The binder covered a surface of phosphoglycerate mutase from Nitratireductor aestuarii formed mainly by the enzyme's C-terminal segment, where a helix, a loop and neighbouring strands presented nonpolar side chains among charged ones. The binder was a largely helical miniprotein of 77 residues with an extended N-terminal tail.

Target sequence: MGAVVTPLLYIVRHGQTDWNVEQRLQGQAEVDLNEIGRVQVERNAKLLASLISSPSKFDFVSSPLRRTRATMERIREEFGLPASGYATDTRLMELHFGDWQGHTYAELEQMQPGSTLKRHEQKWAFVPPGREAESYERLAERVAGWLRELERPTICTTHGGVIRVLCHLIGDMPTIEAVTMPVPQDLVLRVSDGKLEWL

Starting binder sequence: MRRELFTFSTLKERAEREGRRAALAYLDENYRLFFGSADSASTPEFEALLGENLEAFREAFEAGDEEAALRALSMIP

Predicted starting complex, target first:
């Protein structure tokens, strides 16, 4: 068994932003939820409240980016908890795309033909140009560090890249599949007894 | 409602269990769900790209070319 053993986890990708609609790489740039994103978050919050009768048994942790904190705060509101009172952890931030943040693949290809091909061929290891840029491999290392520290049932709000690496780390998903896996914004990922399921 | 992770491997398992046509129908139904709600705003450029990449995926999947199939998926953000 190569899967990481975890406490019960509910993992939620932040709701939709306009950059999701435009297919722009967000990374660690601050982009707020759009109206559809707020509806998705409300739906996921209500789902979680229907599943969890004792929220005091859970730790609440969010990526520090505004879109994930807004998602967390709506979830906490649904439980009748103060909007604040959750932890943030920088290890849960999205992959940093370096100089590519804010661009679409089409824009990047227009600026430098062929530039995105290498990422599509080597998506796990590829590092975009620019200061602080990360590969999925580096992302997996920091997320694994966070994962190893979990001791209680946890509700986590985070990003698409983080969820992809968690599926690799927890579920033994091959890296090439993980980096291509769709990550819905209107479903909740549950991790229980090493099994991952969309709810 | 529970759903399995949507991956290349789960499509292969479904094809072995239920046949290739059923696996591709499952892809169509679930892939759209995972890109957001049916009401998600998208651009005509994204919808065209999605259509081209999904068709490339179907062709590669039917040919058994796993590398090409995964490459087609990686072109979708």

All structures and all changes in binding described here were computed, and none was checked by experiment.

In the starting model, the binder's tail ran beside a target strand, with Arg3 hydrogen-bonded backbone to backbone with the target's Trp198. Binder Leu5 rested against the target's Met173, Leu196 and Trp198, and binder Ser9 formed hydrogen bonds with the target's Glu177. Each candidate was made from the running best and compared with it.

The first candidate, Y31L, left predicted affinity essentially unchanged. Neither tyrosine nor leucine at this position in the binder's second helix held a steady contact with the target, so the aromatic ring appeared dispensable.

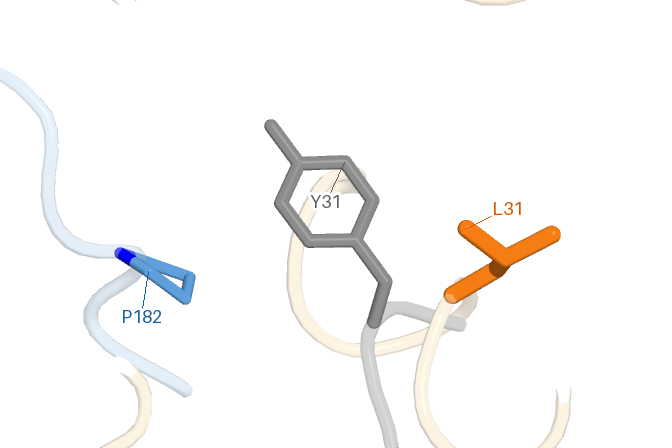
Y31L near target Pro182, with the old side chain in gray, the new one in orange and the target in blue. Here and below, any dashes link polar atoms that lie close in one sampled model; the text follows the consensus of the predictions, so the two can differ.

L5F + S9T + F46L came out level in the prediction. The larger Phe5 kept leucine's partners and also reached the target's Cys167 and Met181. Thr9 retained a hydroxyl and the hydrogen bonds to target Glu177, while Leu46 took over the contact with target Gln23. Each replacement preserved the character of its position, and the wider packing brought no net gain.

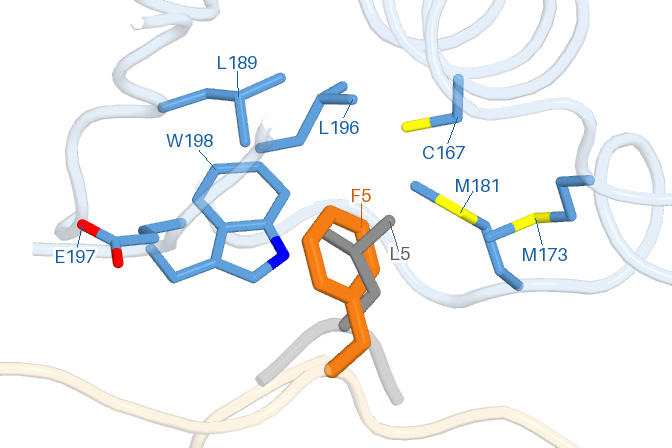
L5F among target Cys167, Met173, Met181, Leu196 and Trp198.

With E4H + F6W + Y31F + F34Y, predicted affinity fell sharply, and the binder could not be placed reliably. Binder Phe6 and Phe34 had both lain at the edge of the target's Pro182. Larger or more polar rings may have fitted poorly there, although no single replacement could be blamed.

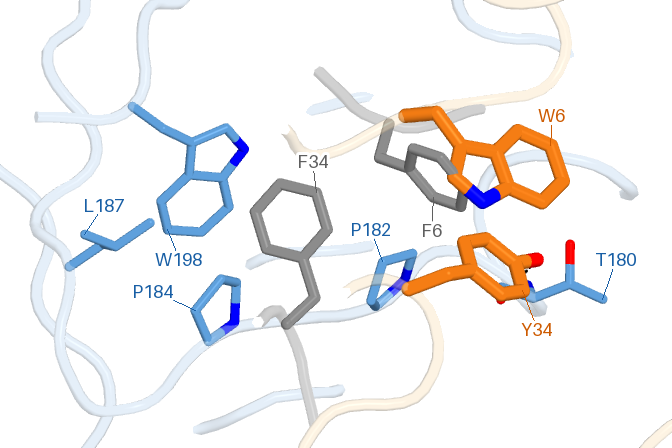
F6W and F34Y near target Pro182, Pro184 and Trp198.

E4Y was predicted to weaken binding, and its placement was also uncertain. Glu4, in the binder's tail, had only grazed the target's Trp198, so the contacts did not explain the loss.

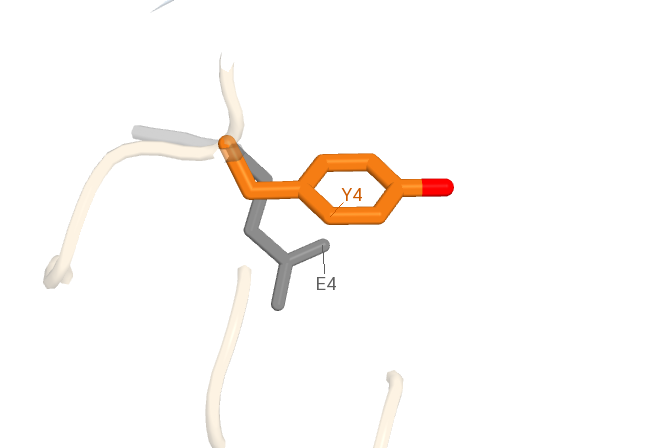
E4Y laid onto the earlier pose, with no target residue close enough to be drawn.

F6H + S9I + F46D came out far behind in the prediction, without a dependable binding mode. Unlike the threonine tried earlier, isoleucine at position 9 had no hydroxyl to offer the target's Glu177. Two of the binder's phenylalanines became polar at the same time, which could equally have contributed.

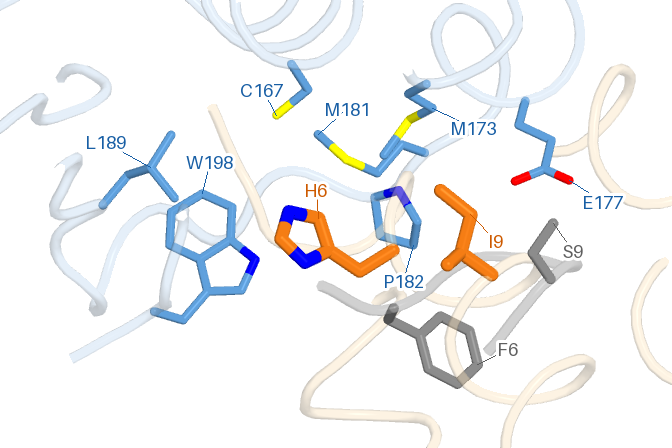
F6H and S9I laid onto the earlier pose near target Met173, Glu177, Met181 and Pro182.

For R3Y + L33I + A48R, predicted affinity increased, and this candidate became the running best. Tyr3 kept the backbone hydrogen bond to target Trp198 and laid its ring against that residue and Leu187, a plausible benefit on so nonpolar a surface. Ile33 merely brushed the target's loop around Pro184, and Arg48 made no steady contact. Elsewhere, binder Leu5 reached target Met181 and binder Phe35 reached target Pro182. The gain could be credited only to the set.

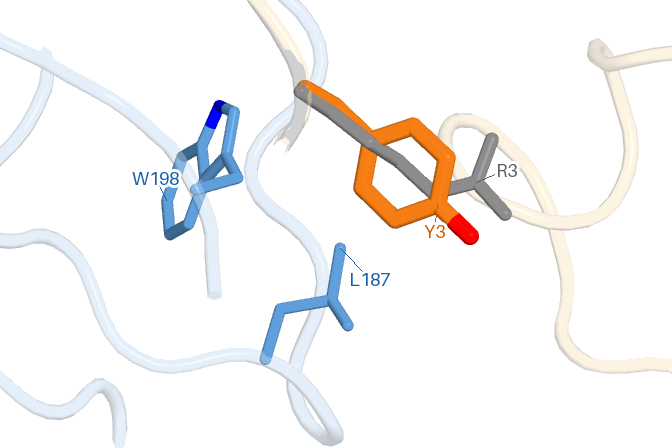
R3Y beside target Leu187 and Trp198.

L73N was predicted to stabilize the complex further and was carried forward. Leu73, in the binder's fourth helix, had scarcely reached the target's Thr180, whereas the asparagine amide formed a hydrogen bond with its backbone. Binder Phe34 gained packing with target Pro184, and the backbone of binder Ile76 bonded to target Lys123, while contacts with target Gln23 and His120 were lost. The benefit may have come from the new bond or from this wider rearrangement.

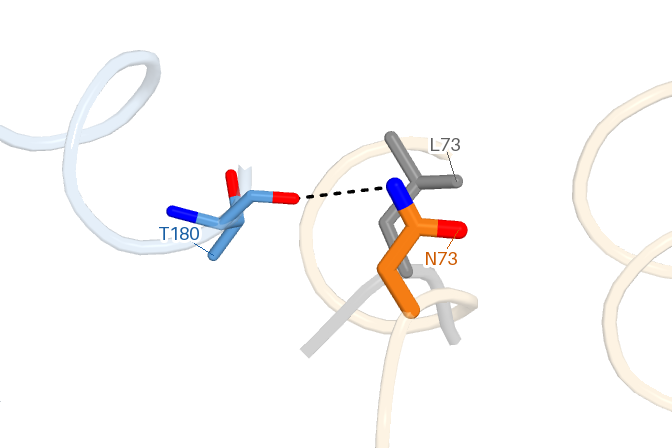
L73N beside target Thr180.

Predicted affinity decreased steeply with T7Y + S37F + I76N, for which no trustworthy pose emerged. All of these binder positions had been engaged: Thr7 with the target's Met173, Glu177 and Met181, Ser37 through a hydrogen bond to Asp186, and Ile76 against Arg164, Thr180 and Pro182. Bulky rings in place of small hydroxyl side chains, and an amide in place of a hydrophobic one, could each have spoiled the fit.

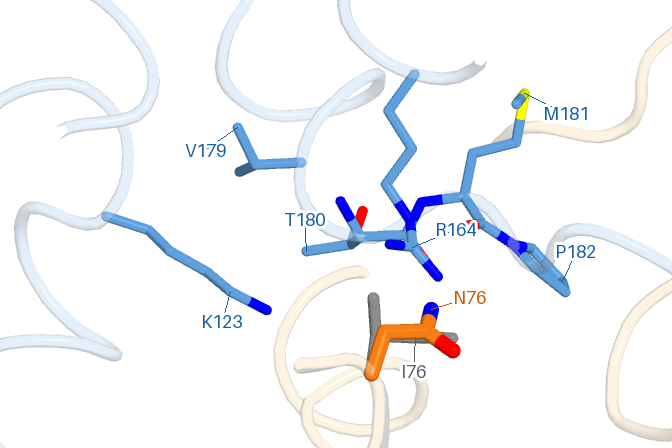
I76N near target Lys123, Arg164, Thr180 and Pro182.

R2N + Y3E + S37N + D39S was predicted to weaken binding greatly. Asn2 lost arginine's salt bridge to the target's Glu197. Glu3 kept the backbone bond to target Trp198 but not the ring packing, and Asn37 did not reproduce serine's bond to target Asp186. Ser39 only skimmed target Gln16. Binder Leu5 also left Met173 and Leu196, suggesting that the tail as a whole had loosened.

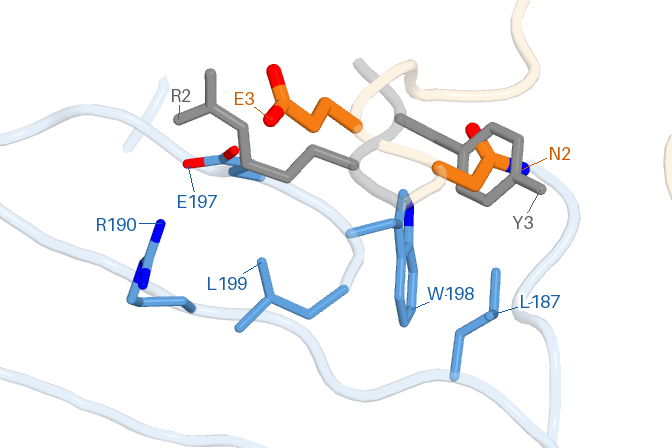
R2N and Y3E near target Leu187, Arg190, Glu197, Trp198 and Leu199.

L54V came out behind in the prediction. Neither side chain at this position in the third helix made steady contact with the target, yet binder Phe6 lost its packing with target Pro182, and Phe34 lost both Pro182 and Pro184. The smaller, beta-branched valine may have altered the internal packing that positioned those rings.

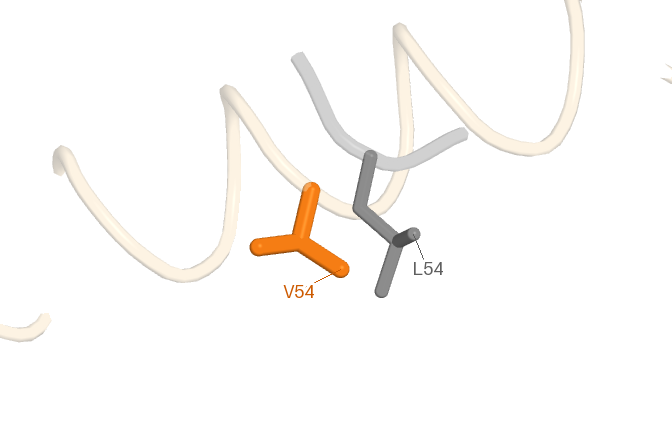
L54V, with no target residue close enough to be drawn.

F34M + F46L + P77M was predicted to destabilize the complex severely. Met34 kept phenylalanine's partners, and Leu46 gave up only a marginal contact. The larger change lay at the binder's C-terminus, where Pro77 had rested on the target's Leu25 and formed backbone hydrogen bonds with Lys123 and Tyr136. Met77 made only glancing contacts, and the hydrogen bonds from binder Asn73 and Ile76 disappeared, which pointed to a disturbed chain end as one possible cause.

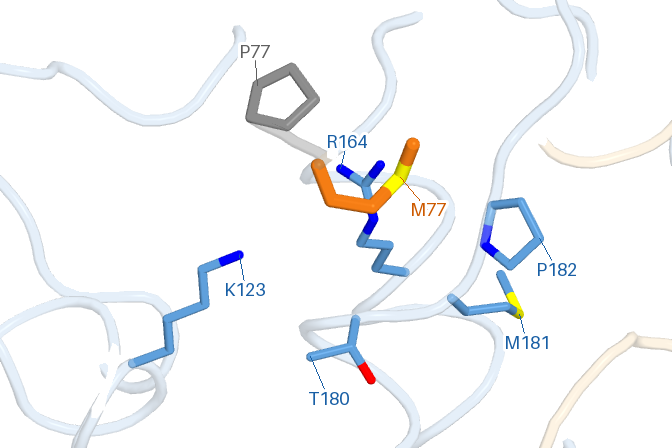
P77M near target Lys123, Arg164, Thr180 and Met181, with the old binder laid onto the new pose.

R21K + I33L + F35Y + N73L came out ahead in the prediction and became the running best, restoring the original leucines at positions 33 and 73. Tyr35 lay against the target's Pro182 as phenylalanine had, Leu33 touched the target only lightly, and Lys21 had no steady partner. Binder Ser74 now met target Thr180, but the hydrogen bond from position 73 and the ring packing of Tyr3 were gone. The contacts did not account for the improvement, and neither lost interaction appeared essential.

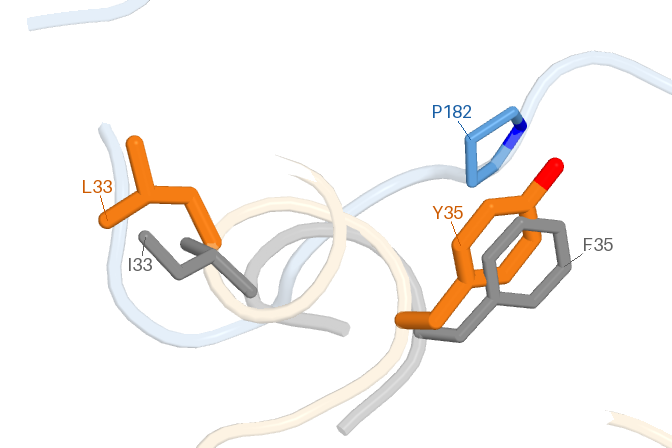
I33L and F35Y near target Pro182.

With R2Q + L5M + D39M + F46R, predicted affinity fell a long way and the pose became unreliable. Binder Leu5 had been seated among the target's Cys167, Met173, Met181, Leu196 and Trp198. Flexible methionine may have filled this site less well than leucine or phenylalanine, but the accompanying changes in charge left the cause open.

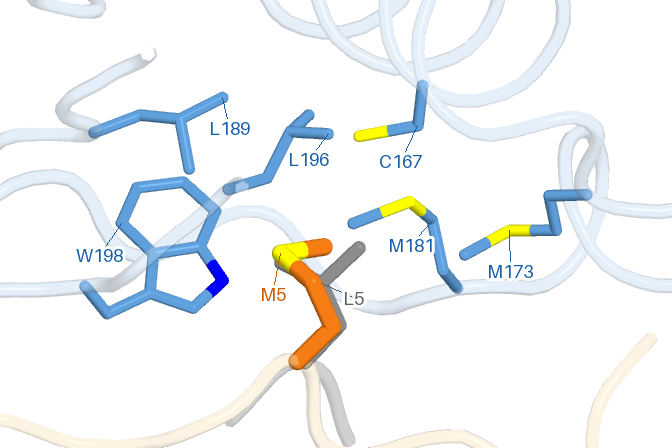
L5M among target Cys167, Met173, Met181, Leu196 and Trp198.

Y3H + E4A + L33V + S74T likewise came out far behind in the prediction and lacked a credible pose. Binder Tyr3 had been bonded to target Trp198 through its backbone, which histidine could in principle also supply. Threonine added a methyl group where binder Ser74 met target Thr180, but the earlier contacts offered no clear explanation.

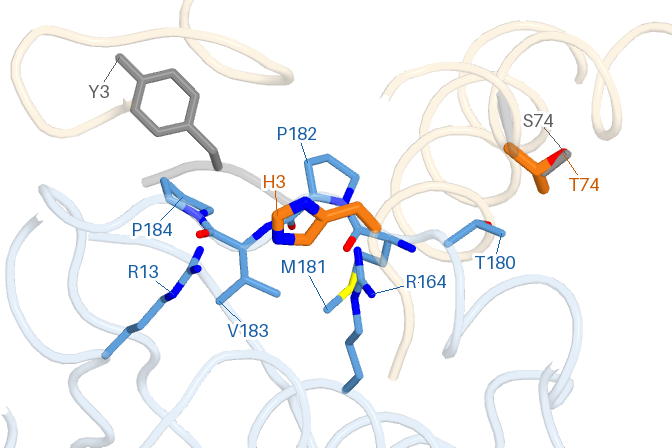
Y3H and S74T laid onto the earlier pose, with target Arg164, Thr180, Met181 and Pro182 among the residues drawn.

F8H made no appreciable difference to predicted affinity. Both rings, in the binder's first helix, only grazed the target's Glu177, consistent with a peripheral position that tolerated a polar side chain.

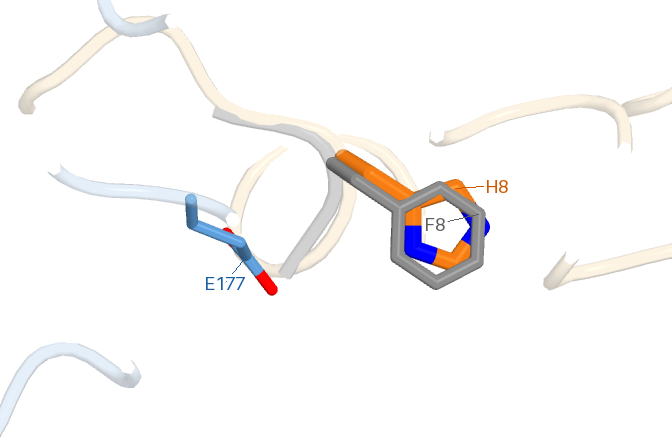
F8H beside target Glu177.

A large decrease in predicted affinity followed K21R + T43S + R48A + L54A, and the binder shifted on the target. None of the replaced residues had made more than slight contact, yet binder Leu5 lost target Met173, and binder Phe34 lost Pro184 and Trp198. The result echoed L54V, again suggesting a supporting role for Leu54, though the other replacements may have shared in the loss.

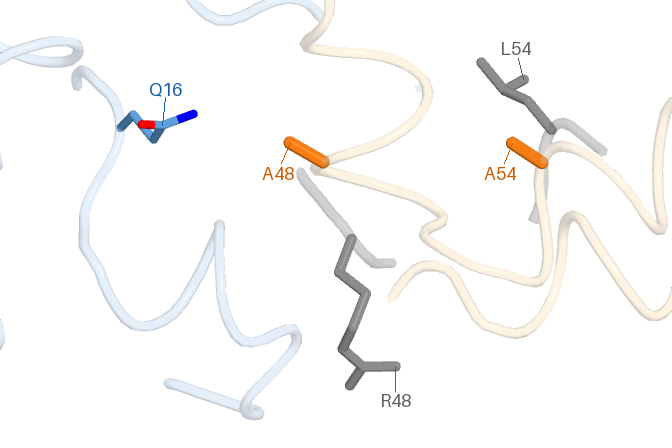
R48A and L54A with target Gln16, the old binder being laid onto the new pose.

F34L + L70M + S74N was predicted to weaken binding markedly. Asn74 added hydrogen bonds to the target's Lys123 and the backbone of His120. However, Leu34 only skirted the loop where phenylalanine had pressed against target Pro182, Pro184 and Trp198, and Met70 lost leucine's contact with target Glu177. The new polar bonds apparently could not make up for the lost packing.

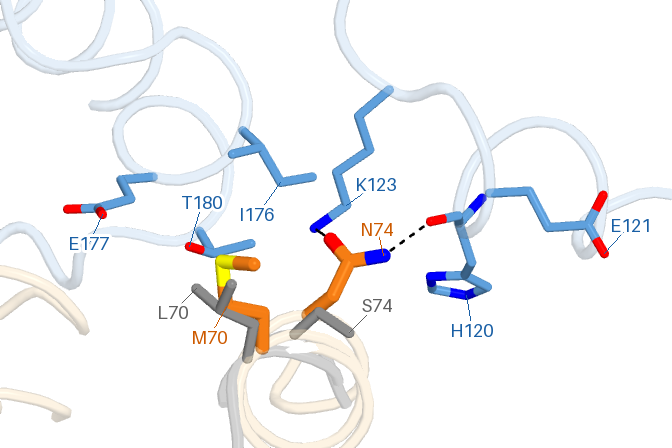
S74N and L70M near target His120, Lys123, Ile176, Glu177 and Thr180.

For S40D, predicted affinity fell steeply. Ser40, in a binder loop, had lightly touched the target's Gln16 and Ile36, whereas aspartate held no steady contact, and binder Ser74 lost target Thr180. The added charge may have been unwelcome or may have reshaped the loop, but these small contact changes did not explain so large an effect.

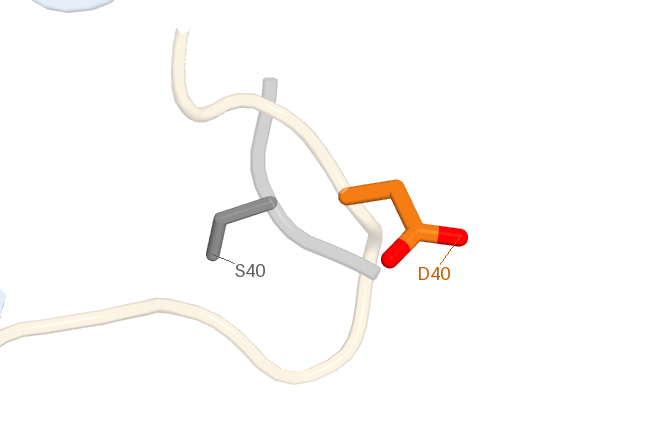
S40D with the old binder laid onto the new pose and no target residue close enough to be drawn.

The best design overall was the one produced by R21K + I33L + F35Y + N73L. It differed from the start by R3Y + R21K + F35Y + A48R, came out far ahead of it in the prediction, and had a confidently modelled interface.

Final binder sequence: MRYELFTFSTLKERAEREGRKAALAYLDENYRLFYGSADSASTPEFERLLGENLEAFREAFEAGDEEAALRALSMIP

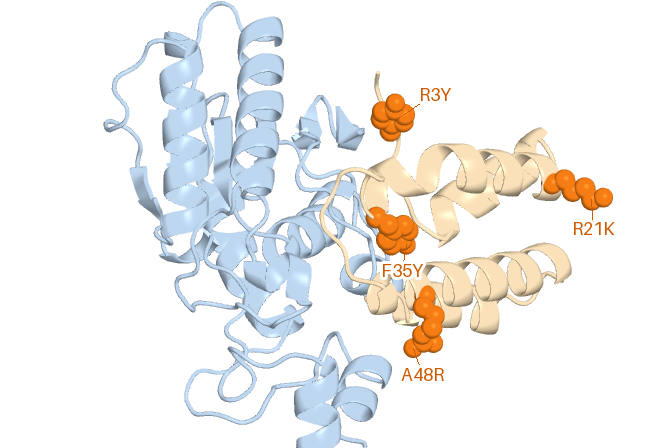
The final complex, with the target in pale blue, the binder in pale orange and the side chains that differ from the start as orange spheres.

Taken together, the predictions favored a binder whose tail paired with the backbone of target Trp198 through position 3, where tyrosine was retained, and placed leucine or phenylalanine at position 5 in the hydrophobic site around target Met173, Met181 and Leu196. They favored small hydroxyl side chains facing target Glu177, as in binder Thr7 and serine or threonine at position 9. Aromatic rings at binder positions 6, 34 and 35 covered target Pro182, with Phe34 also reaching Pro184 and Trp198, while binder Leu70 and Ser74 met target Glu177 and Thr180. Most of these preferences were inferred from combined replacements. The clearest changes to avoid, each predicted to be harmful on its own, were tyrosine at binder position 4, valine in place of Leu54 and aspartate at position 40, all at sites with little or no direct contact with the target.